Side-chain swaps in a minibinder against a Pseudomonas HNH nuclease domain-containing protein

Target, an HNH nuclease domain-containing protein from Pseudomonas: MQHTDKAIAEFDPDFFRYSERFYYDPVSGFLFWKHTGNKNWDQKYANKLAGCLHTDKGCGKCYYIVSVKGLCTTKKQHRIIFLLMTGRWPKHIDHINGNGADNRWCNLREVSWAENSKNYARRSDNKSGVPGIYIRAGRYRVIAKEGGRAIGLGTFNHLFDAACVKKSHEARNGYHANHGRSSGIFDRAAIEAAGVTVRG

Starting minibinder: MTKEELVEDIIKELKELIKEAKEKGKEGFILELLKEDVKLGKAIREKGVKNVSNEKLEKLILKYYAVNDMLSFQ

Folding the sequences together gives this model.
Amino acid sequence: MQHTDKAIAEFDPDFFRYSERFYYDPVSGFLFWKHTGNKNWDQKYANKLAGCLHTDKGCGKCYYIVSVKGLCTTKKQHRIIFLLMTGRWPKHIDHINGNGADNRWCNLREVSWAENSKNYARRSDNKSGVPGIYIRAGRYRVIAKEGGRAIGLGTFNHLFDAACVKKSHEARNGYHANHGRSSGIFDRAAIEAAGVTVRG
Amino acid sequence: MTKEELVEDIIKELKELIKEAKEKGKEGFILELLKEDVKLGKAIREKGVKNVSNEKLEKLILKYYAVNDMLSFQ
């Protein structure tokens, strides 16, 4: 079956539009401008921090925003970040530590009041930051594919232990750690994301 | 896979990505980001995995997968 075509069809079209303009570092939380091919603009902005910090006059809360002509005006960066990481626009974003300027991936969670009330357990342990590793009741559950089927590889108290098990399974089944990149990251990223080249 | 082996595997893969970028004449912030991740892995290796907190080990694995996810979507 057409796995690539199905995955692309499931992503919001905006994923591709925004991924052409930005890249995100989940550990630092910073969003950066990509090259656009416009020499003057790229010389000024490419690979630099996107947008600016906004302080809400009424409540004093801070969050990063950005505007791109023809794409968005005064858009909250944490919403763009979620789109880039998940392929879909989020409902509501909560900053776990309460700091709206802290856009590290580990500090962001999607919140739906109705879903939160009905699906507390699934919501509370959904994301570890490592594909195939899920947080369940304060522990890390590893789920992998074997022969096209999802199988459980165990539950662990620490993320790195879970990652060791995940990597062992990948090595046994011949998976490459590059996540399916065929010719190298820069050739594929430059062509598929936006035709944007690294600066310099 | 042991913790030591995973740290070595991460370092090796990041170095391969850096080598590929240099061979293709590509420069920029992405290359700098990969080098910082290699530095983190090397620091963990130098101290010994058993002498490093779980927080630092989690930082390494989280940075590694975050970079790969970002590059895979681009």

All structures and binding outcomes here were predicted by computation, and none was measured.

1. The binder bearing E20T + K63R was predicted to underperform the starting design. Binder Glu20, in helix 1, had only grazed target Ser183 and Ile185, and Lys63, in helix 3, had grazed target Asp25 and Val27. The variant had no reliable pose, so its new contacts could not be read, and such faint old ones did not explain the loss.

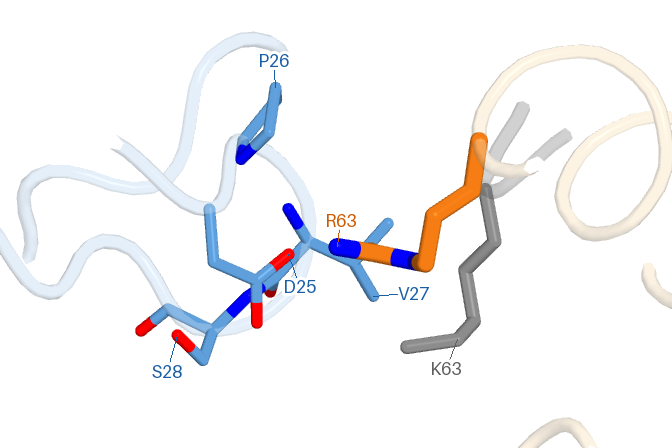
K63R near target Asp25, Pro26, Val27 and Ser28, with the old side chain gray, the new one orange and target residues blue. Only one of the repeated predictions is pictured each time, with dashes for its possible hydrogen bonds; the text goes by what most predictions agree on, which may be fewer bonds.

2. In the computational screen, L57D + K59G was predicted to weaken binding. In binder helix 3, Leu57 had rested against target Phe160, while Lys59 had just brushed target Val27. No dependable pose emerged. Aspartate is a poor partner for an aromatic face and glycine tends to loosen a helix, so either swap could have been responsible.

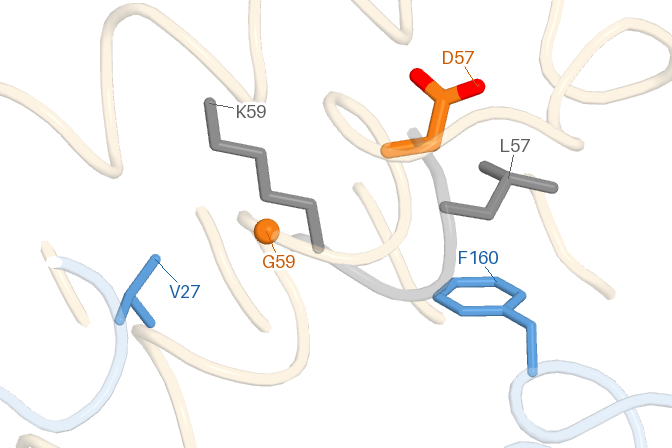
L57D + K59G with target Val27 and Phe160.

3. What Y65F + M70F did, in the model, was reduce binding. Binder Tyr65, in helix 3, had lain against target Val130, Pro131 and Lys166, whereas Met70, further along, had no consistent partner. The variant could not be placed with confidence, and the loss of the tyrosine hydroxyl could not be separated from the added bulk at position 70.

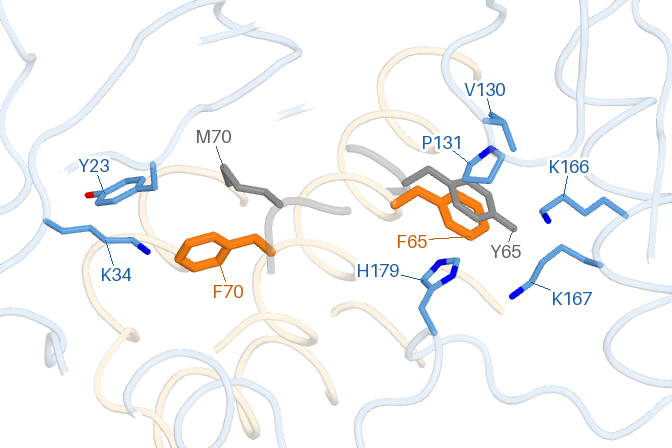
Y65F + M70F with nearby target residues, including Tyr23, Lys34, Val130, Pro131 and Lys166.

4. The L33F + E58L variant was predicted to bind the target worse. Binder Leu33, in helix 2, had made no lasting target contact, and Glu58, in helix 3, had packed against target Leu159. Leucine might seem a natural match for that neighbor, but the pose became uncertain and neither swap could be singled out.

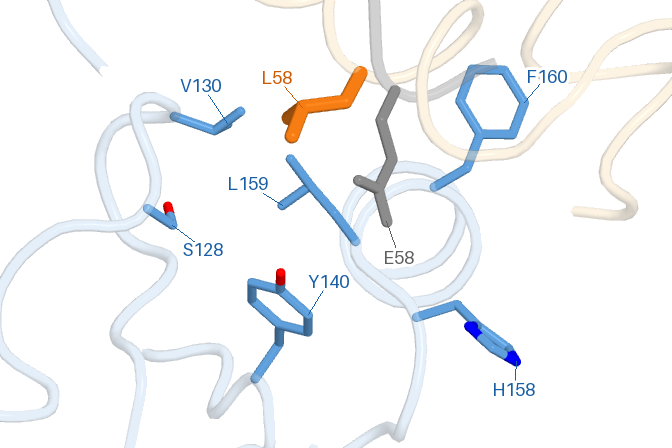
E58L with target Ser128, Val130, Tyr140, His158, Leu159 and Phe160.

5. Predicted binding strength for the M70Y variant was lower than for the best design so far, still the starting one. Binder Met70 had no stable target contact to lose, yet tyrosine there left no trustworthy pose. Together with design 3, this suggested that a rigid aromatic ring fitted this position less well than flexible methionine.

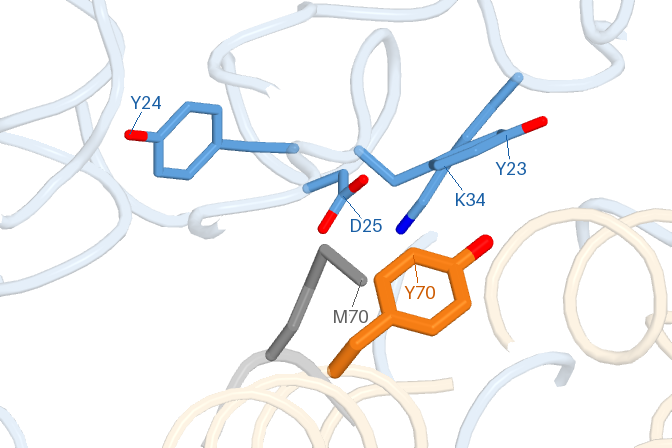
M70Y with target Tyr23, Tyr24, Asp25 and Lys34.

6. The binder bearing Y65I was predicted to perform like the best design so far and was not kept. Ile65 retained the contact with target Val130 but not those with Pro131 and Lys166. As the pose shifted, binder Ile61 traded target Leu159 and Ala163 for Val130, and Lys3 left target Cys164. Binder Ile10 and Lys26 reached target Phe160 and Phe11, respectively, which may have offset the losses.

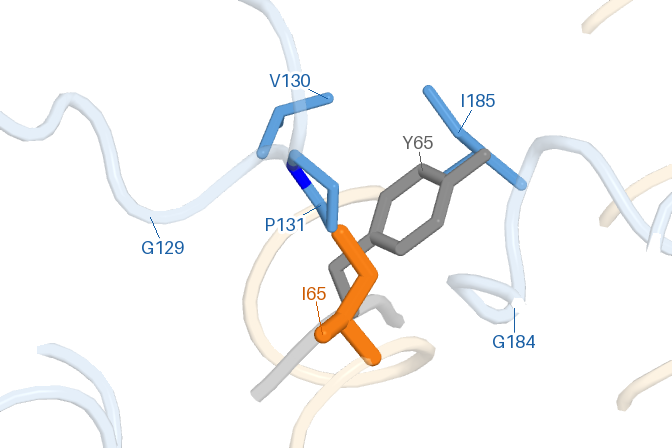
Y65I with target Gly129, Val130, Pro131, Gly184 and Ile185.

7. In the screen, K59R + N68D was predicted to strengthen binding, and both helix 3 swaps were carried forward. Where Lys59 had skimmed target Val27, Arg59 packed against it and formed a salt bridge with target Asp25. Asn68 had hydrogen-bonded to target Arg181; Asp68 made a salt bridge and a backbone hydrogen bond with it, and touched target Asn178. Each new side chain thus met an opposite charge, though their shares of the gain were unknown. In the shifted pose, binder Glu20 also paired with Arg181 and Phe29 settled on target Leu84 and Met85, while Lys3 lost its bridge to target Asp161.

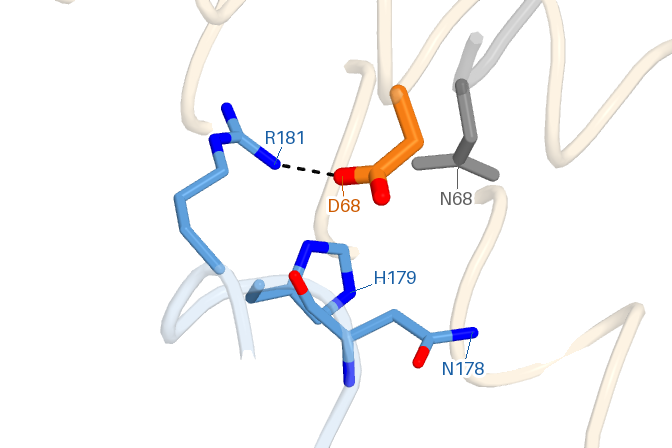
N68D with target Asn178, His179 and Arg181.

8. What D9I + L17F did, by prediction, was boost binding, and this became the best design so far. Both swaps lay in binder helix 1. Position 9 gave up a salt bridge with target Lys167 for a glancing contact with target Ile191. Leu17 had by then lost steady touch with the target, but the larger Phe17 reached Ile185, a suitably nonpolar partner. The pose moved, restoring the bridge from binder Lys3 to target Asp161 and breaking the one from binder Glu13 to Lys167. The salt bridges to Lys167 therefore seemed dispensable.

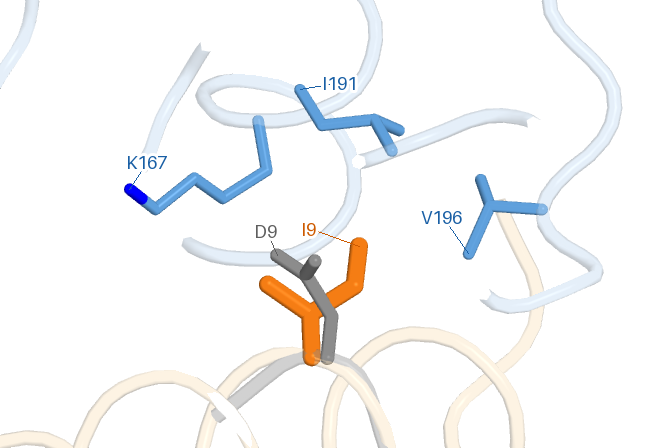
D9I with target Lys167, Ile191 and Val196.

9. The F17L variant was predicted to bind the target worse, so Phe17 stayed. The restored leucine no longer packed against target Ile185 and only brushed Arg181. Binder Asp68 gained packing on Arg181 but lost a hydrogen bond to target His179. This reversal isolated position 17 and suggested that the ring's reach had contributed in design 8.

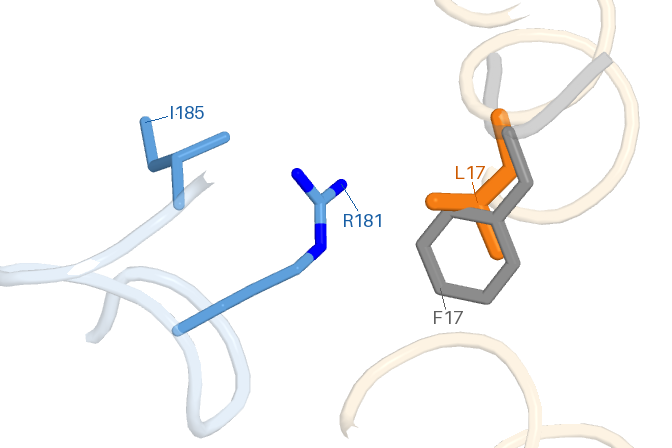
F17L with target Arg181 and Ile185.

10. Computed binding strength for the Y65I variant was lower than for the best design so far. This time Ile65 abandoned target Val130, Pro131 and Lys166 altogether and lay on Phe186. With the accompanying shift, binder Leu6 lost target Lys167, Ile61 lost target Ala163, and Asp68 lost its hydrogen bond to target His179. The swap had been neutral in design 6, so the value of the tyrosine apparently depended on the surrounding sequence and pose.

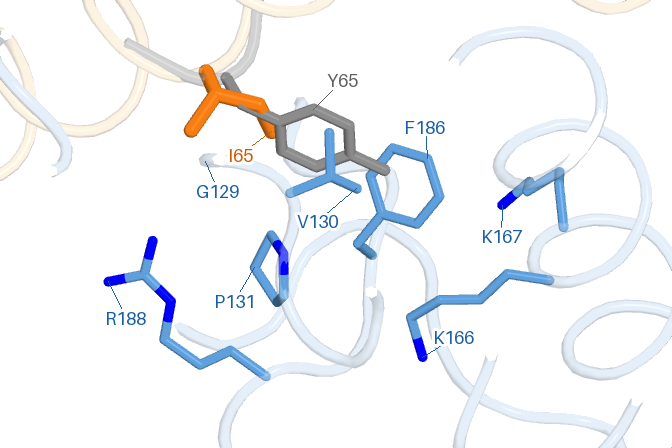
Y65I with nearby target residues, including Val130, Pro131, Lys166 and Phe186.

11. The binder bearing L57N was predicted to underperform the best design so far by a wide margin. Leu57 had covered target Phe160, and asparagine, similar in size but polar, gave no credible pose. This single swap agreed with design 2 and implied that position 57 needed a hydrophobic side chain against the ring.

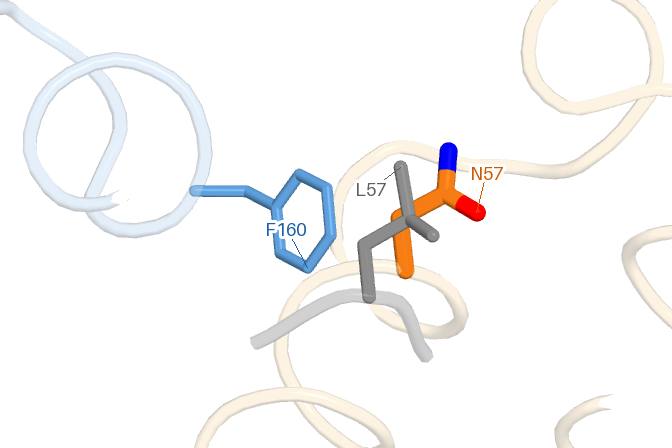
L57N with target Phe160.

12. In the screen, R59M + L71S was predicted to weaken binding greatly. Binder Arg59 had held target Asp25 and Val27, and Leu71, late in helix 3, had leaned on target Arg181. Neither replacement kept a steady contact, and the binder adopted a different pose. Methionine cannot form a salt bridge and serine offers little packing surface, so both may have hurt.

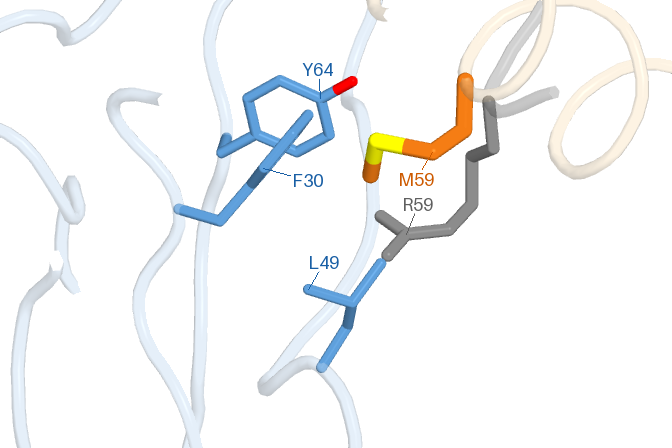
R59M with target Phe30, Leu49 and Tyr64.

13. What K63M did, in the model, was boost binding greatly, and the swap was carried forward. Met63 packed against target Pro26 and Val27, as Lys63 had come to do, so its own contacts did not explain the gain. An uncharged chain plausibly suited these nonpolar residues better. The pose also shifted, giving backbone hydrogen bonds from binder Gly28 to target Lys34 and from binder Phe29 to target Ser19. Binder Lys3 regained target Cys164, while Glu32 lost a salt bridge with Lys34.

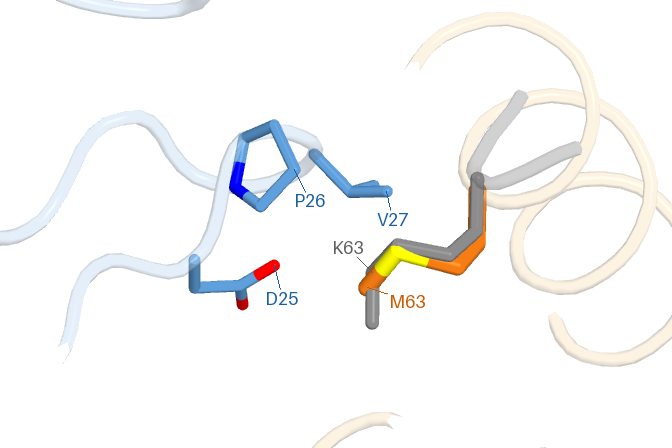
K63M with target Asp25, Pro26 and Val27.

14. The M70P + S72N variant was predicted to bind the target far worse. Binder Met70 now packed against target Met85, and proline lost that contact. Position 72 merely exchanged a faint touch on target His179 for one on Trp105. In the shifted pose, binder Phe29 lost its bond to target Ser19 and Ile30 left target Pro26. Proline may have distorted helix 3, though it was not tested alone.

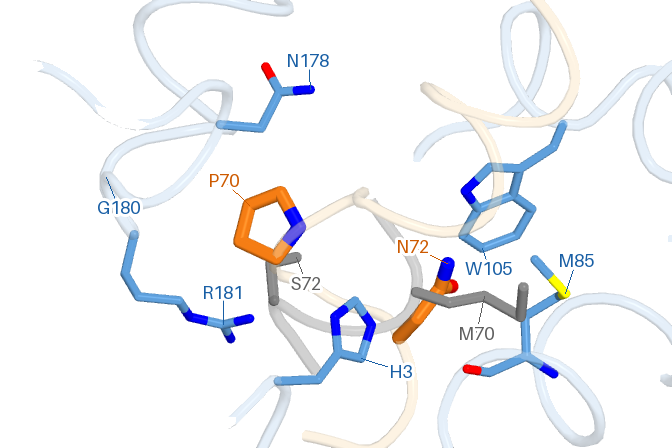
M70P + S72N with nearby target residues, including Met85, Trp105 and Arg181.

15. Predicted binding strength for the R59H variant was far lower than for the best design so far. His59 still packed on target Val27 but offered Asp25 a hydrogen bond in place of the salt bridge. The binder shifted, and its Gly28 and Phe29 lost their backbone bonds to target Lys34 and Ser19. Histidine is shorter and mostly neutral, so arginine's reach and charge probably both mattered.

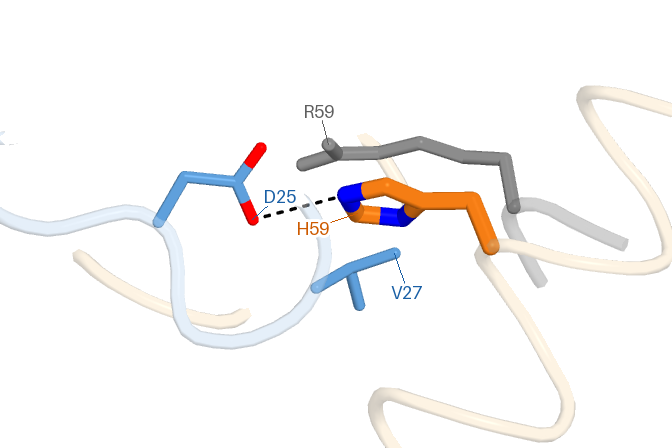
R59H with target Asp25 and Val27.

16. The binder bearing E13K + R59G was predicted to fall far short of the best design so far. Position 13, in helix 1, had no regular target contact before or after the charge reversal. Gly59 lost both target Asp25 and Val27, and the binder took up another pose. Given design 15, removing the arginine was the likelier cause, although Lys13 could not be cleared.

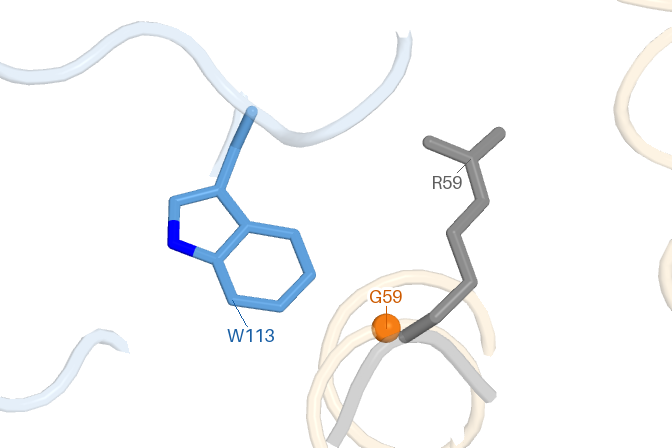
R59G with target Trp113.

17. In the screen, N54D + L71S was predicted to weaken binding sharply. In binder helix 3, Asp54 kept the packing that Asn54 had on target His158 and added a hydrogen bond to it. Position 71 had no steady target contact with either leucine or serine. The pose shifted and binder Phe29 lost its bond to target Ser19, but the contacts at the swapped sites did not account for so large a drop.

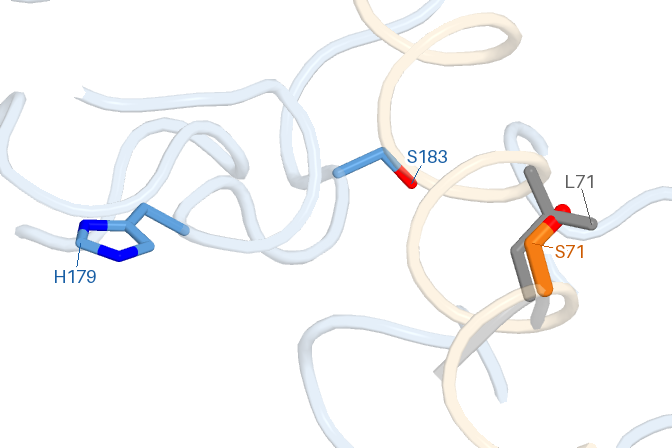
L71S with target His179 and Ser183.

18. What R59M + S72V did, by prediction, was reduce binding greatly. Binder Met59 left target Asp25 and Val27 for Ile96, Asn97 and Asn107, while Val72 grazed target Arg181 instead of His179. Binder Lys26 lost target Phe11 and came near the like charge of target Arg188, and binder Phe29 left target Phe15. Although the swaps were not separated, the result fitted the idea that Arg59 held the binder in register.

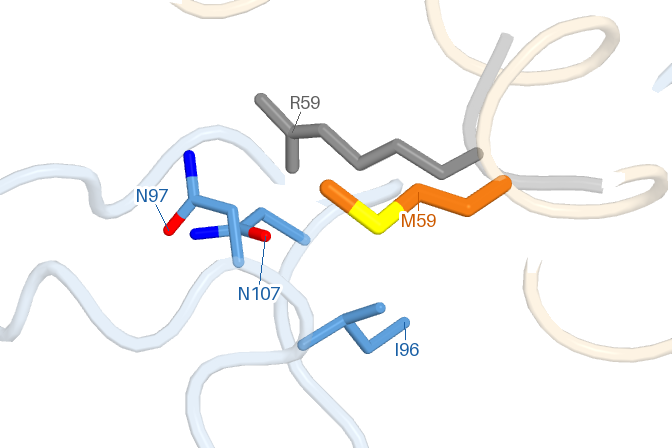
R59M with target Ile96, Asn97 and Asn107.

The best design overall was design 13, carrying D9I + L17F + K59R + K63M + N68D. It had a confidently modelled interface and was predicted to bind far better than the start.

Final minibinder: MTKEELVEIIIKELKEFIKEAKEKGKEGFILELLKEDVKLGKAIREKGVKNVSNEKLERLILMYYAVDDMLSFQ

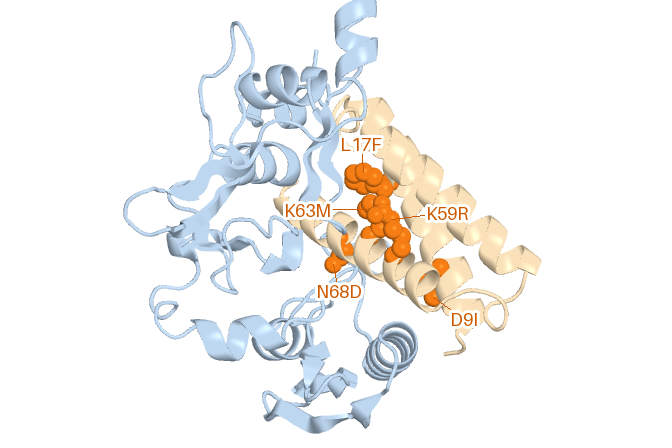
The final complex, with the target pale blue, the binder pale orange and side chains that differ from the start as orange spheres.

The predictions favored a hydrophobic face against target Leu159, Phe160 and Ala163, supplied by binder Leu6, Val7, Ile10, Leu57 and Ile61, with Lys3 pairing with target Asp161 alongside. Of these positions only 57 was varied, and both polar replacements came in designs that fared worse. Tyrosine remained the preferred residue at binder position 65, over target Val130, Pro131 and Lys166.

At target Asp25, Pro26 and Val27, the predictions favored a long, positive side chain at binder position 59 and an uncharged, flexible one at 63, here arginine and methionine. Nearby, binder Phe29 lay against target Phe15, Leu84 and Met85, and Met70 also met Met85. Every later design that lost the backbone bond from Phe29 to target Ser19 fared far worse. Target Arg181 appeared to suit an acidic partner, which was binder Glu20 in the final model. Phenylalanine was favored over leucine at position 17, although neither it, Ile9 nor Asp68 held a steady target contact in the final pose, and the last two were never tested alone.

The predictions argued against a polar residue at binder position 57, a short or neutral one at 59, and an aromatic ring at 70. Proline at 70 and serine at 71 were also suspect, though seen only in pairs of swaps. An added hydrogen bond did not ensure better predicted binding, and the favored design combined nonpolar packing with a few well-placed charge pairs.